The binder covers a patch on the molybdopterin synthase sulfur carrier subunit from Actinomycetota, where exposed strands offer a mostly hydrophobic floor, bordered by a charged loop and the protein's C-terminal tail.

The target's sequence: MPSVTVRIPAVLAQVGDGRTAIPVEAGTVGGALEALFAVLPQLRVHVFDESGGIRPHVALFHEGRTVRGVAGLAGPVAHGDVVTVLQAVSGG

The starting design, a 74-residue helical minibinder: SEEEEAQAAKDKAAAEAATPAEIKKNIPNTKDNIEMGEEILRKKGGKMSKGDLRDLRRHLRRLRRQLRFYKARA

In silico complex, binder last:
């Protein structure tokens, strides 16, 4: 399994265990996020809605590529890749 | 675009309704997200497609607007 790093903003890190760079092992972008949620399940609701879609205020990037929909999440990852979670302030 | 203008109006209204505690929290959180997005641009920008650059820059524009709205309230 490739070793990848999931980068998250500090506000999400505080919901988790405080880390902003979390190493996981996975073969796909979606797999990396699922591996993150396996150890920090409280983060899931901040990235995905109840139907499994990426939340509207969240942007996902894999090595600079925008991750869109099921096809983006199925995209393969390589050792040393970074998956980045960005979020705008939602709702107010 | 109409969608971007509509989102900016919503973001401005949310910032105008924000409590002092929300403003104090949202400023550093928004700065952090901007810095992370700028890091992607620095490290990967030379090999990003035009579509991916556009998407990242659009997200950064939104974050920078939100920061301005919150700073105006601080």
């Amino acid at each position: 399994m490739p070793s990848v790093t999931v980068r998250i903003p500090a506000v999400l890190a505080q919901v988790g265990d405080g880390r902003t760079a979390i190493p996981v092992e996975a073969g796909t972008v979606g797999g990396a996020l699922e591996a993150l949620f396996a150890v920090l399940p409280q983060l899931r609701v901040h990235v995905f809605d109840e139907s499994g879609g990426i939340r509207p205020h969240v942007a996902l990037f894999h090595e600079g590529r925008t991750v869109r929909g099921v096809a983006g999440l199925a995209g393969p990852v390589a050792h040393g890749d970074v998956v980045t979670v960005l979020q705008a302030v939602s709702g107010g | 675009s109409e969608e971007e203008e509509a989102q900016a109006a919503k973001d401005k209204a949310a910032a105008e309704a924000a409590t002092p505690a929300e403003i104090k929290k949202n400023i550093p959180n928004t700065k952090d997200n901007i810095e992370m997005g700028e890091e992607i641009l620095r490290k990967k920008g030379g090999k990003m497609s035009k579509g991916d650059l556009r998407d990242l820059r659009r997200h950064l524009r939104r974050l920078r607007r939100q920061l301005r709205f919150y700073k105006a309230r601080a």

On the target, the floor includes A59, F61, T84 and L86, the charged loop runs from E63 to R68, and the tail continues from Q87 through A88 and V89. The stretch from R7 to V11 forms another edge. The binder lays its second and third helices across this surface. Every mutation below is made in the binder, on the current lead, which at first is the starting design. However plausible they look, the structures and binding effects are all computed, not measured.

Q: How should G37→A rank against the current lead in predicted binding?

A: Level with it. Position 37, in the second helix, only grazes the target's L86 as either glycine or alanine. The extra methyl group seems to be tolerated without adding a useful contact, and the lead keeps its glycine.

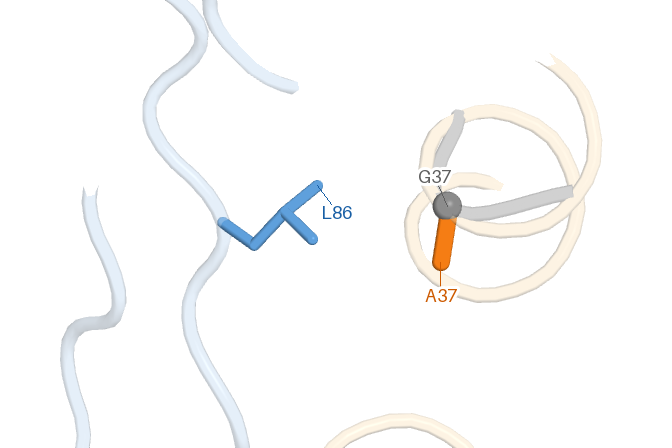
G37→A beside the target's L86, with the old side chain in gray, the new one in orange and target residues in blue. Only one of the repeated predictions is pictured each time, with dashes for its possible hydrogen bonds; the description keeps to bonds found in a majority of the models.

Q: What is the verdict on D52→F: a help, a hindrance or neither?

A: A major hindrance to predicted binding. In the third helix, D52 hydrogen-bonds to the backbone and side chain of the target's T66 and forms a salt bridge with its R68. Phenylalanine rests against the target's F61, G64 and R65 but can make none of those bonds. The binder's I40, K44 and M48 also lose packing, so the ring probably disturbs its surroundings too.

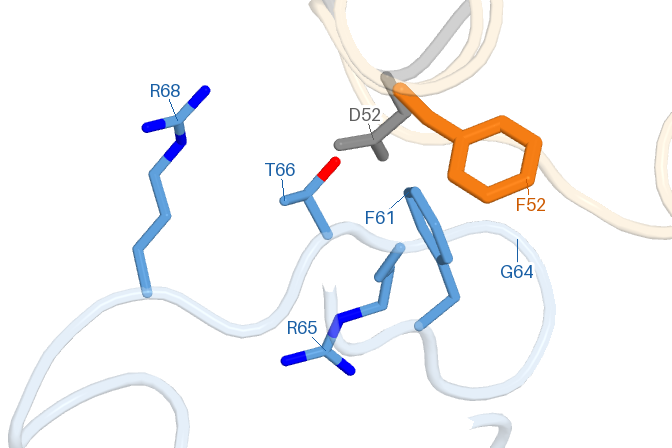
D52→F with the target's F61, G64, R65, T66 and R68.

Q: Should N26→Y be adopted for the sake of affinity?

A: No; it is predicted to undermine binding. N26, in the second helix, lies against the target's V89. Tyrosine keeps that contact and reaches the target's G91, but the binder's Q66 stops packing on V89. A bulky ring may crowd the tail, and a new salt bridge from the binder's K47 to the target's E63 does not compensate.

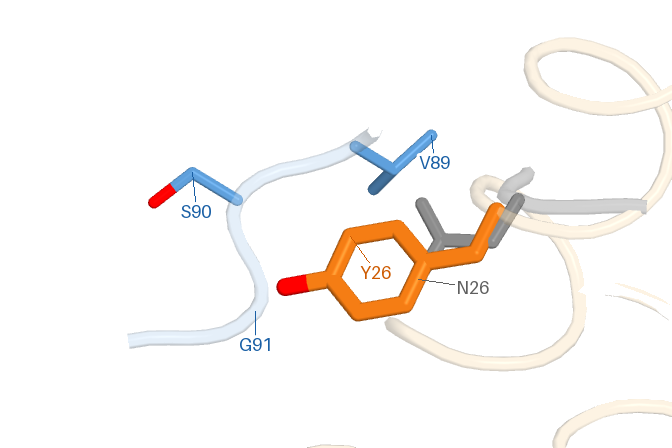
N26→Y near the target's V89, S90 and G91.

Q: Is N33→L predicted to strengthen or weaken binding?

A: Neither, so the lead stands. N33, in the second helix, touches the target's P9 and Q87 and hydrogen-bonds to the Q87 backbone. Leucine gives up the bond, keeps the packing and adds the target's L86. With other contacts both gained and lost nearby, the trade appears to come out even.

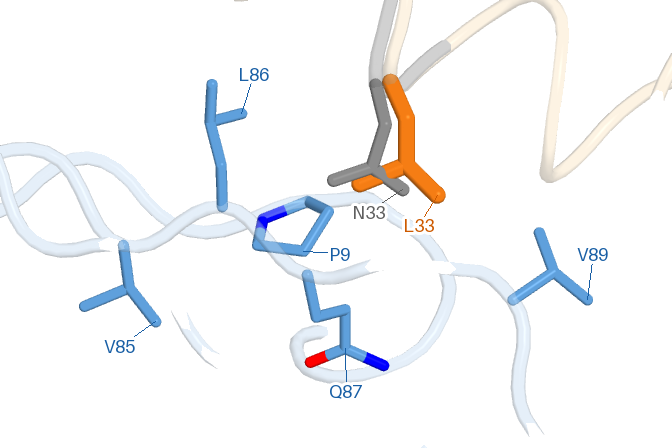
N33→L with the target's P9, V85, L86, Q87 and V89.

Q: Where does N26→E/D32→H stand relative to the current lead?

A: Below it in predicted binding. Glutamate at 26 leaves the target's V89 to touch and hydrogen-bond with its S90. Histidine at 32, also in the second helix, keeps the aspartate's hydrogen bond to the target's A10 backbone and adds packing on P9, A10 and T20. Losing the V89 contact could be the cost, but the two mutations cannot be judged separately.

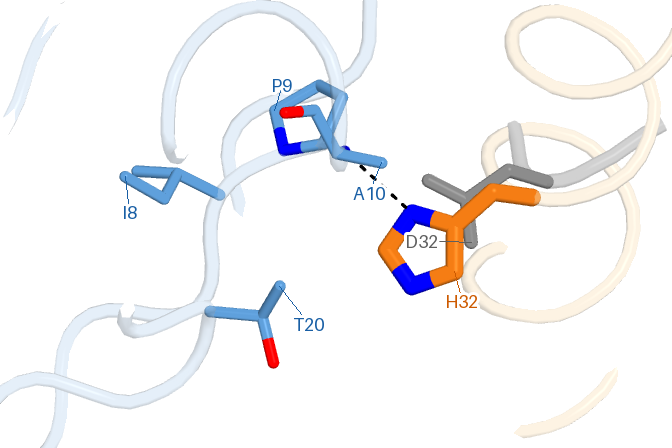
D32→H with the target's I8, P9, A10 and T20.

Q: Does N26→G help, hinder or make no difference?

A: It is predicted to hinder binding. Glycine has no side chain to meet the target's V89, and the binder's Q66 loses its hydrogen bond to that residue's backbone. Farther off, the binder's D52 and H59 also lose contacts. Since both a larger and a smaller residue fare worse, asparagine may be well sized to steady the tail.

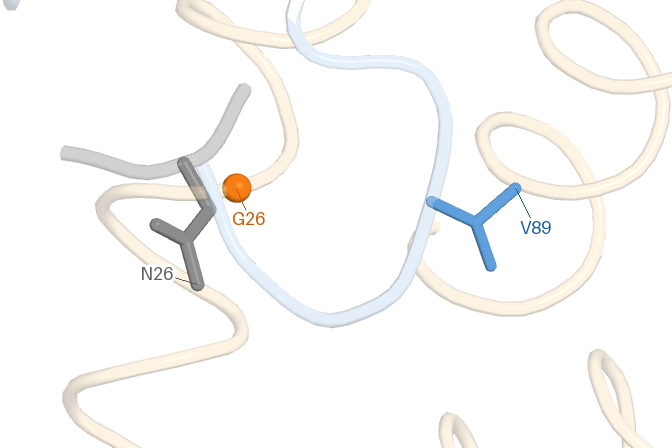
N26→G beside the target's V89.

Q: Does N33→G belong in a design meant to bind more tightly?

A: It is optional, as predicted binding is about unchanged, and it is not carried forward. Glycine gives up the asparagine's contacts with the target's P9 and Q87 and merely brushes L86. Meanwhile the binder's H59 reaches the target's Q87, and its K47 pairs with the target's E63. As with leucine, the hydrogen bond from position 33 looks dispensable.

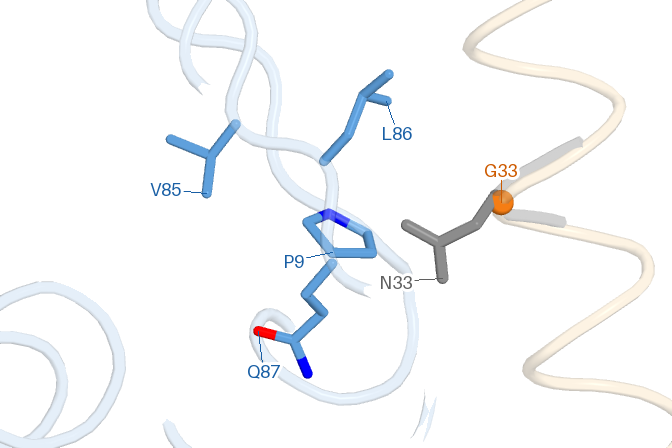
N33→G with the target's P9, V85, L86 and Q87.

Q: Is Q66→K expected to strengthen or weaken binding?

A: To weaken it. Like the glutamine, lysine at this third-helix position packs on the target's V89 and hydrogen-bonds to its backbone. The losses appear elsewhere, as the binder's D52 and D55 let go of their hydrogen bonds to the target's T66. The helix may sit differently, though the local contacts do not show why.

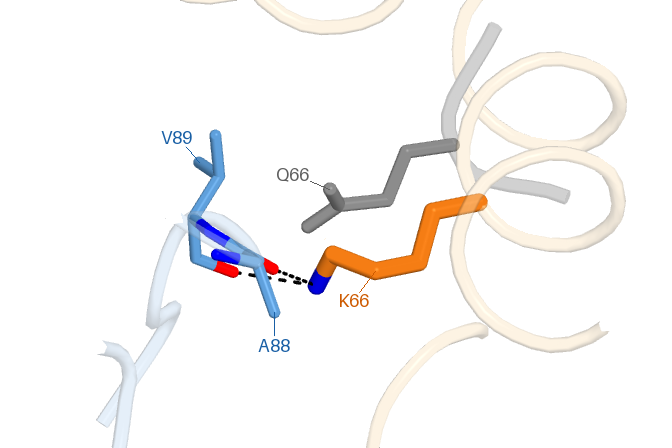
Q66→K next to the target's A88 and V89.

Q: How does N29→Q/Y70→V compare with the current lead?

A: Its predicted binding ranks lower. Position 29, in the second helix, touches the target's V11 as either amide. Near the end of the third helix, Y70 rests on the target's V89, a contact the shorter valine loses. The binder's D52 also drops a hydrogen bond to the target's T66. Uncovering V89 is a plausible cause, though neither mutation is tested alone.

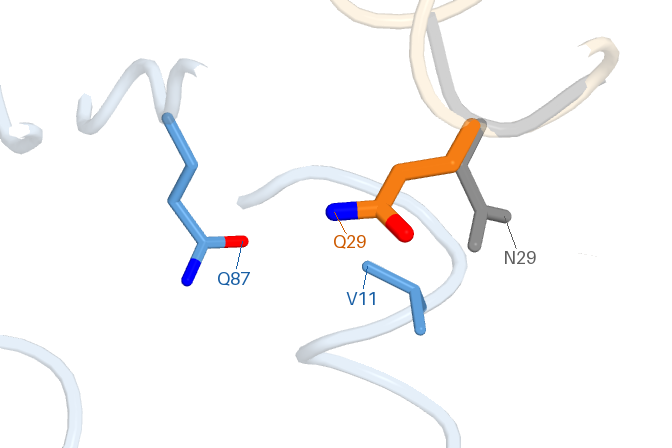
N29→Q with the target's V11 and Q87.

Q: Is N29→S/R68→T a help, a hindrance or neither?

A: A help to predicted binding, and this mutant becomes the current lead. Serine at 29 keeps the contact with the target's V11 using a smaller side chain. The binder's position 68, in the third helix, has no lasting contact with the target as arginine or threonine. The contacts do not explain the gain, and either mutation could be responsible.

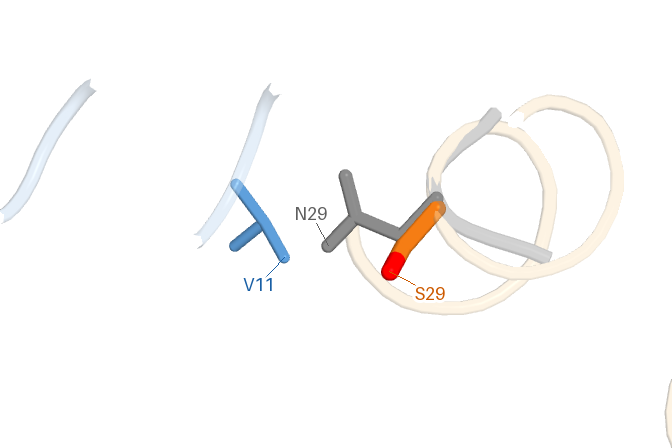
N29→S beside the target's V11.

Q: Should S1→N/S29→H be taken up to improve affinity?

A: No; it is predicted to undermine binding severely. The binder's first residue stays clear of the target in both forms. Histidine at 29 keeps the target's V11, adds P9 and Q87, and hydrogen-bonds to the backbone and side chain of Q87. These extra contacts bring no reward, perhaps because the ring crowds the site, although S1→N cannot be ruled out.

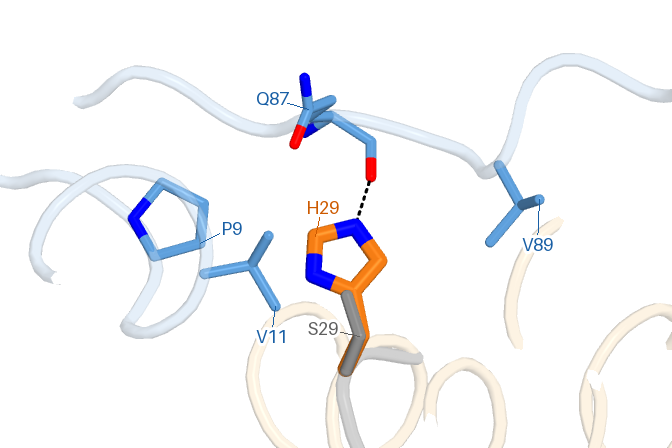
S29→H with the target's P9, V11, Q87 and V89.

Q: Is D52→Y predicted to tighten or loosen binding?

A: To loosen it greatly. Tyrosine lies against the target's R65, T66 and R68 but, despite its hydroxyl, replaces none of the aspartate's hydrogen bonds to T66. Together with the phenylalanine result, this suggests that the loop favors a short, charged hydrogen-bond acceptor over an aromatic surface.

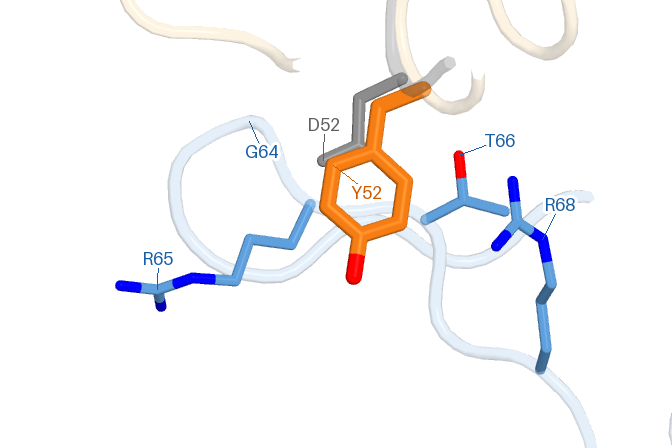
D52→Y with the target's G64, R65, T66 and R68.

Q: How should N33→I be ranked against the current lead?

A: Far below it in predicted binding. Isoleucine touches the target's P9, L86 and Q87, just as leucine does, and the binder's Q66 loses its packing on the target's V89. The missing hydrogen bond to Q87 is an unlikely explanation, since leucine and glycine do without it, albeit on the earlier lead. Isoleucine branches close to the backbone, and that shape may fit poorly here.

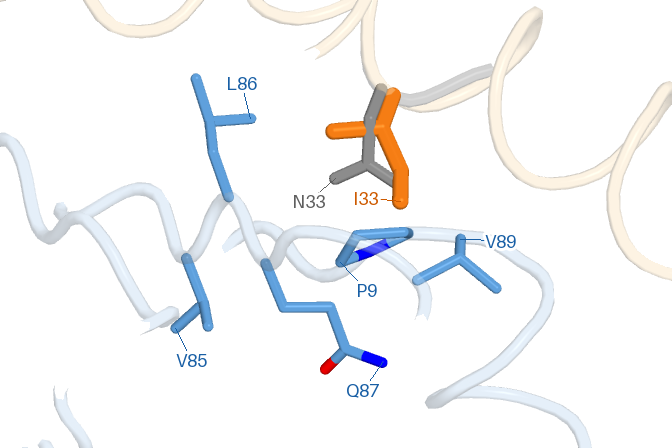
N33→I with the target's P9, V85, L86, Q87 and V89.

Q: What is the verdict on D32→H/Q66→H?

A: A serious hindrance, by prediction. H32 again keeps the bond to the target's A10 backbone and adds packing on P9, A10 and T20. H66 still touches the target's V89 but lacks the glutamine's hydrogen bond to its backbone. The binder's N26 and R62 also come away from the tail, and its D55 loses a bond to the target's T66. A looser hold on the tail may matter, but both mutants carrying H32 fare badly, so the blame stays unassigned.

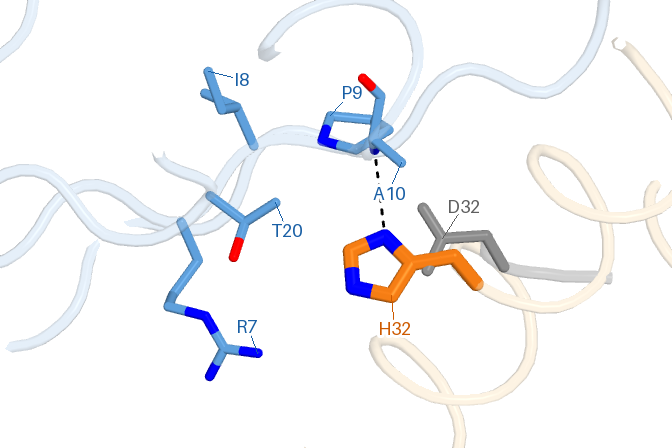
D32→H with the target's R7, I8, P9, A10 and T20.

Q: Should G37→A/I40→L go into a design aimed at higher affinity?

A: Yes; it is predicted to boost binding, and both mutations enter the current lead. Alanine at 37 still just skims the target's L86. In the same helix, I40 touches the target's F61 and T84, while leucine keeps only F61. Because G37→A alone is neutral on the starting design, leucine is the likelier contributor, though the two may cooperate. It may sit more comfortably against the aromatic ring, and both new residues favor a helix.

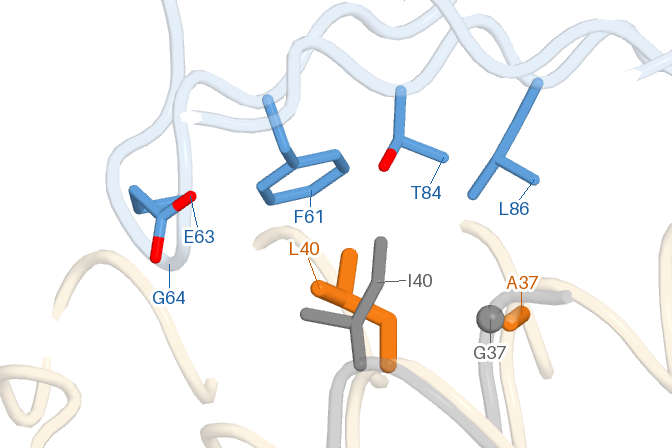
G37→A/I40→L with the target's F61, E63, G64, T84 and L86.

Q: Is S29→M/L40→Y predicted to strengthen or weaken binding?

A: To weaken it. Methionine at 29 reaches beyond the target's V11 to V89. Tyrosine at 40 keeps the target's F61, adds G64 and T84, and hydrogen-bonds to the G64 backbone. Yet the binder's D32, N33 and E39 lose their respective links to the target's A10, P9 and R7. The added bulk, at either position or both, may push the second helix off that edge.

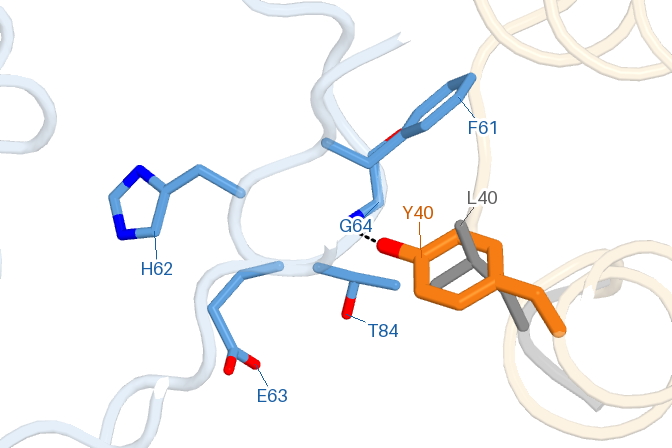
L40→Y with the target's F61, H62, E63, G64 and T84.

Q: Where does T30→Q/K44→E rank against the current lead?

A: Below it in predicted binding. Both positions are in the second helix. Glutamine at 30 packs on the target's V89, which threonine hardly reaches. K44 forms a salt bridge with the target's E63, whereas glutamate touches G64 and places a negative charge beside E63. Repulsion is the natural suspect, though the pairing leaves that unproven.

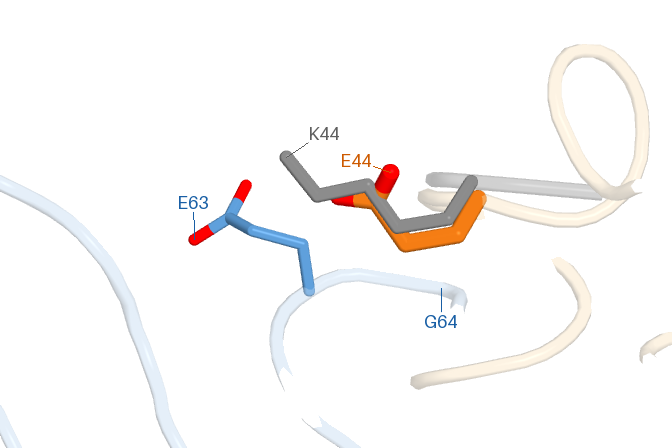
K44→E with the target's E63 and G64.

Q: Would H59→F help, hinder or do neither?

A: It is predicted to help binding, and the mutant takes over as the current lead. From the third helix, H59 rests on the target's A59 and L86. Phenylalanine keeps both and extends to the target's H57, Q87 and A88. A slightly larger, nonpolar ring probably covers this hydrophobic floor better, without burying histidine's polar nitrogens.

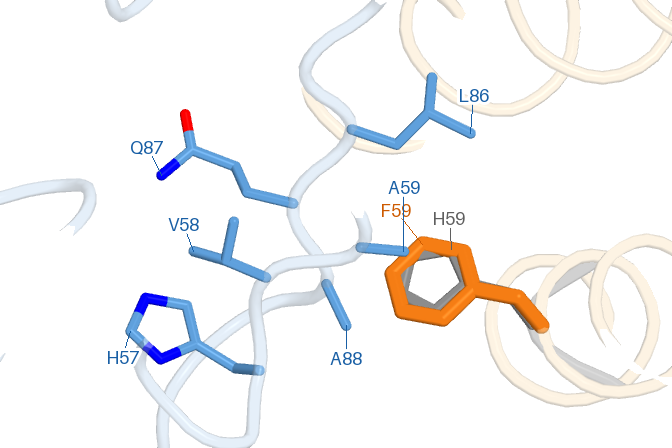
H59→F with the target's H57, V58, A59, L86, Q87 and A88.

Q: Should D11→W/R62→I be adopted for the sake of affinity?

A: No; predicted binding falls. In the first helix, D11 scarcely reaches the target's V89, and tryptophan settles against its S90 instead. In the third helix, the long side chain of R62 packs on the target's A88, which isoleucine only brushes. That loss may outweigh the new contact, but the two effects are not separated.

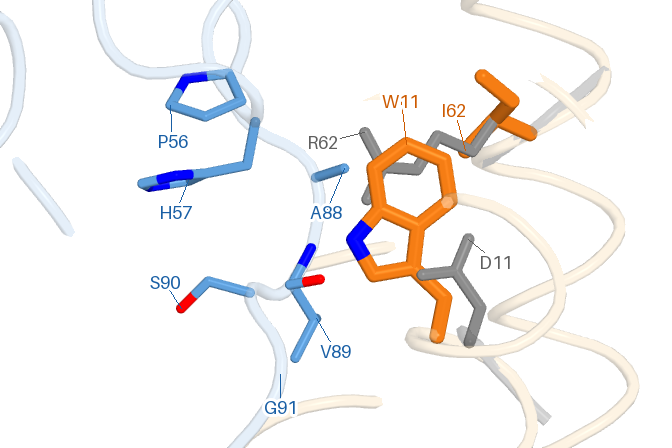
D11→W/R62→I with the target's P56, H57, A88, V89, S90 and G91.

The best design overall carries N29→S/G37→A/I40→L/H59→F/R68→T. It ranks far above the starting design in predicted binding, and its interface is modelled with confidence.

Its sequence: SEEEEAQAAKDKAAAEAATPAEIKKNIPSTKDNIEMAEELLRKKGGKMSKGDLRDLRRFLRRLRRQLTFYKARA

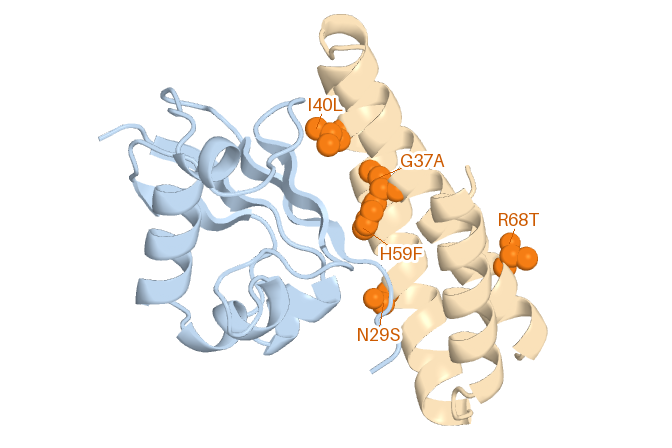
The whole final complex, with the target in pale blue, the binder in pale orange and the side chains that differ from the start as orange spheres.

The predictions favor a binder that covers the target's floor with well-fitted nonpolar side chains. Phenylalanine at binder position 59, over the target's A59 and L86, is the one gain traced to a single mutation. Leucine at 40, introduced with alanine at 37, suits the target's F61. The binder's M36, L56 and L63 complete the modelled hydrophobic face, though they are never varied.

At the edges, the predictions favor polar partners. The binder's D52 and D55 hydrogen-bond to the target's T66, while its D55, K44 and E39 pair with the target's R68, E63 and R7, respectively. Along the tail, the favored arrangement has the binder's N26, Q66 and Y70 around the target's V89, with R62 against A88. Binder position 33 accepts asparagine, leucine or glycine, and a small residue looks safest at 29.

The clearest things to avoid in the binder are aromatic rings at 52, isoleucine at 33, tyrosine or glycine at 26, and lysine at 66. Paired mutations also cast doubt on bulk at 29, histidine at 32 or 66, tyrosine at 40, a negative charge at 44, and shorter side chains at 62 or 70. Added contacts often accompany weaker predicted binding here, so a larger side chain is most promising where it fills the floor and leaves the surrounding polar bonds intact.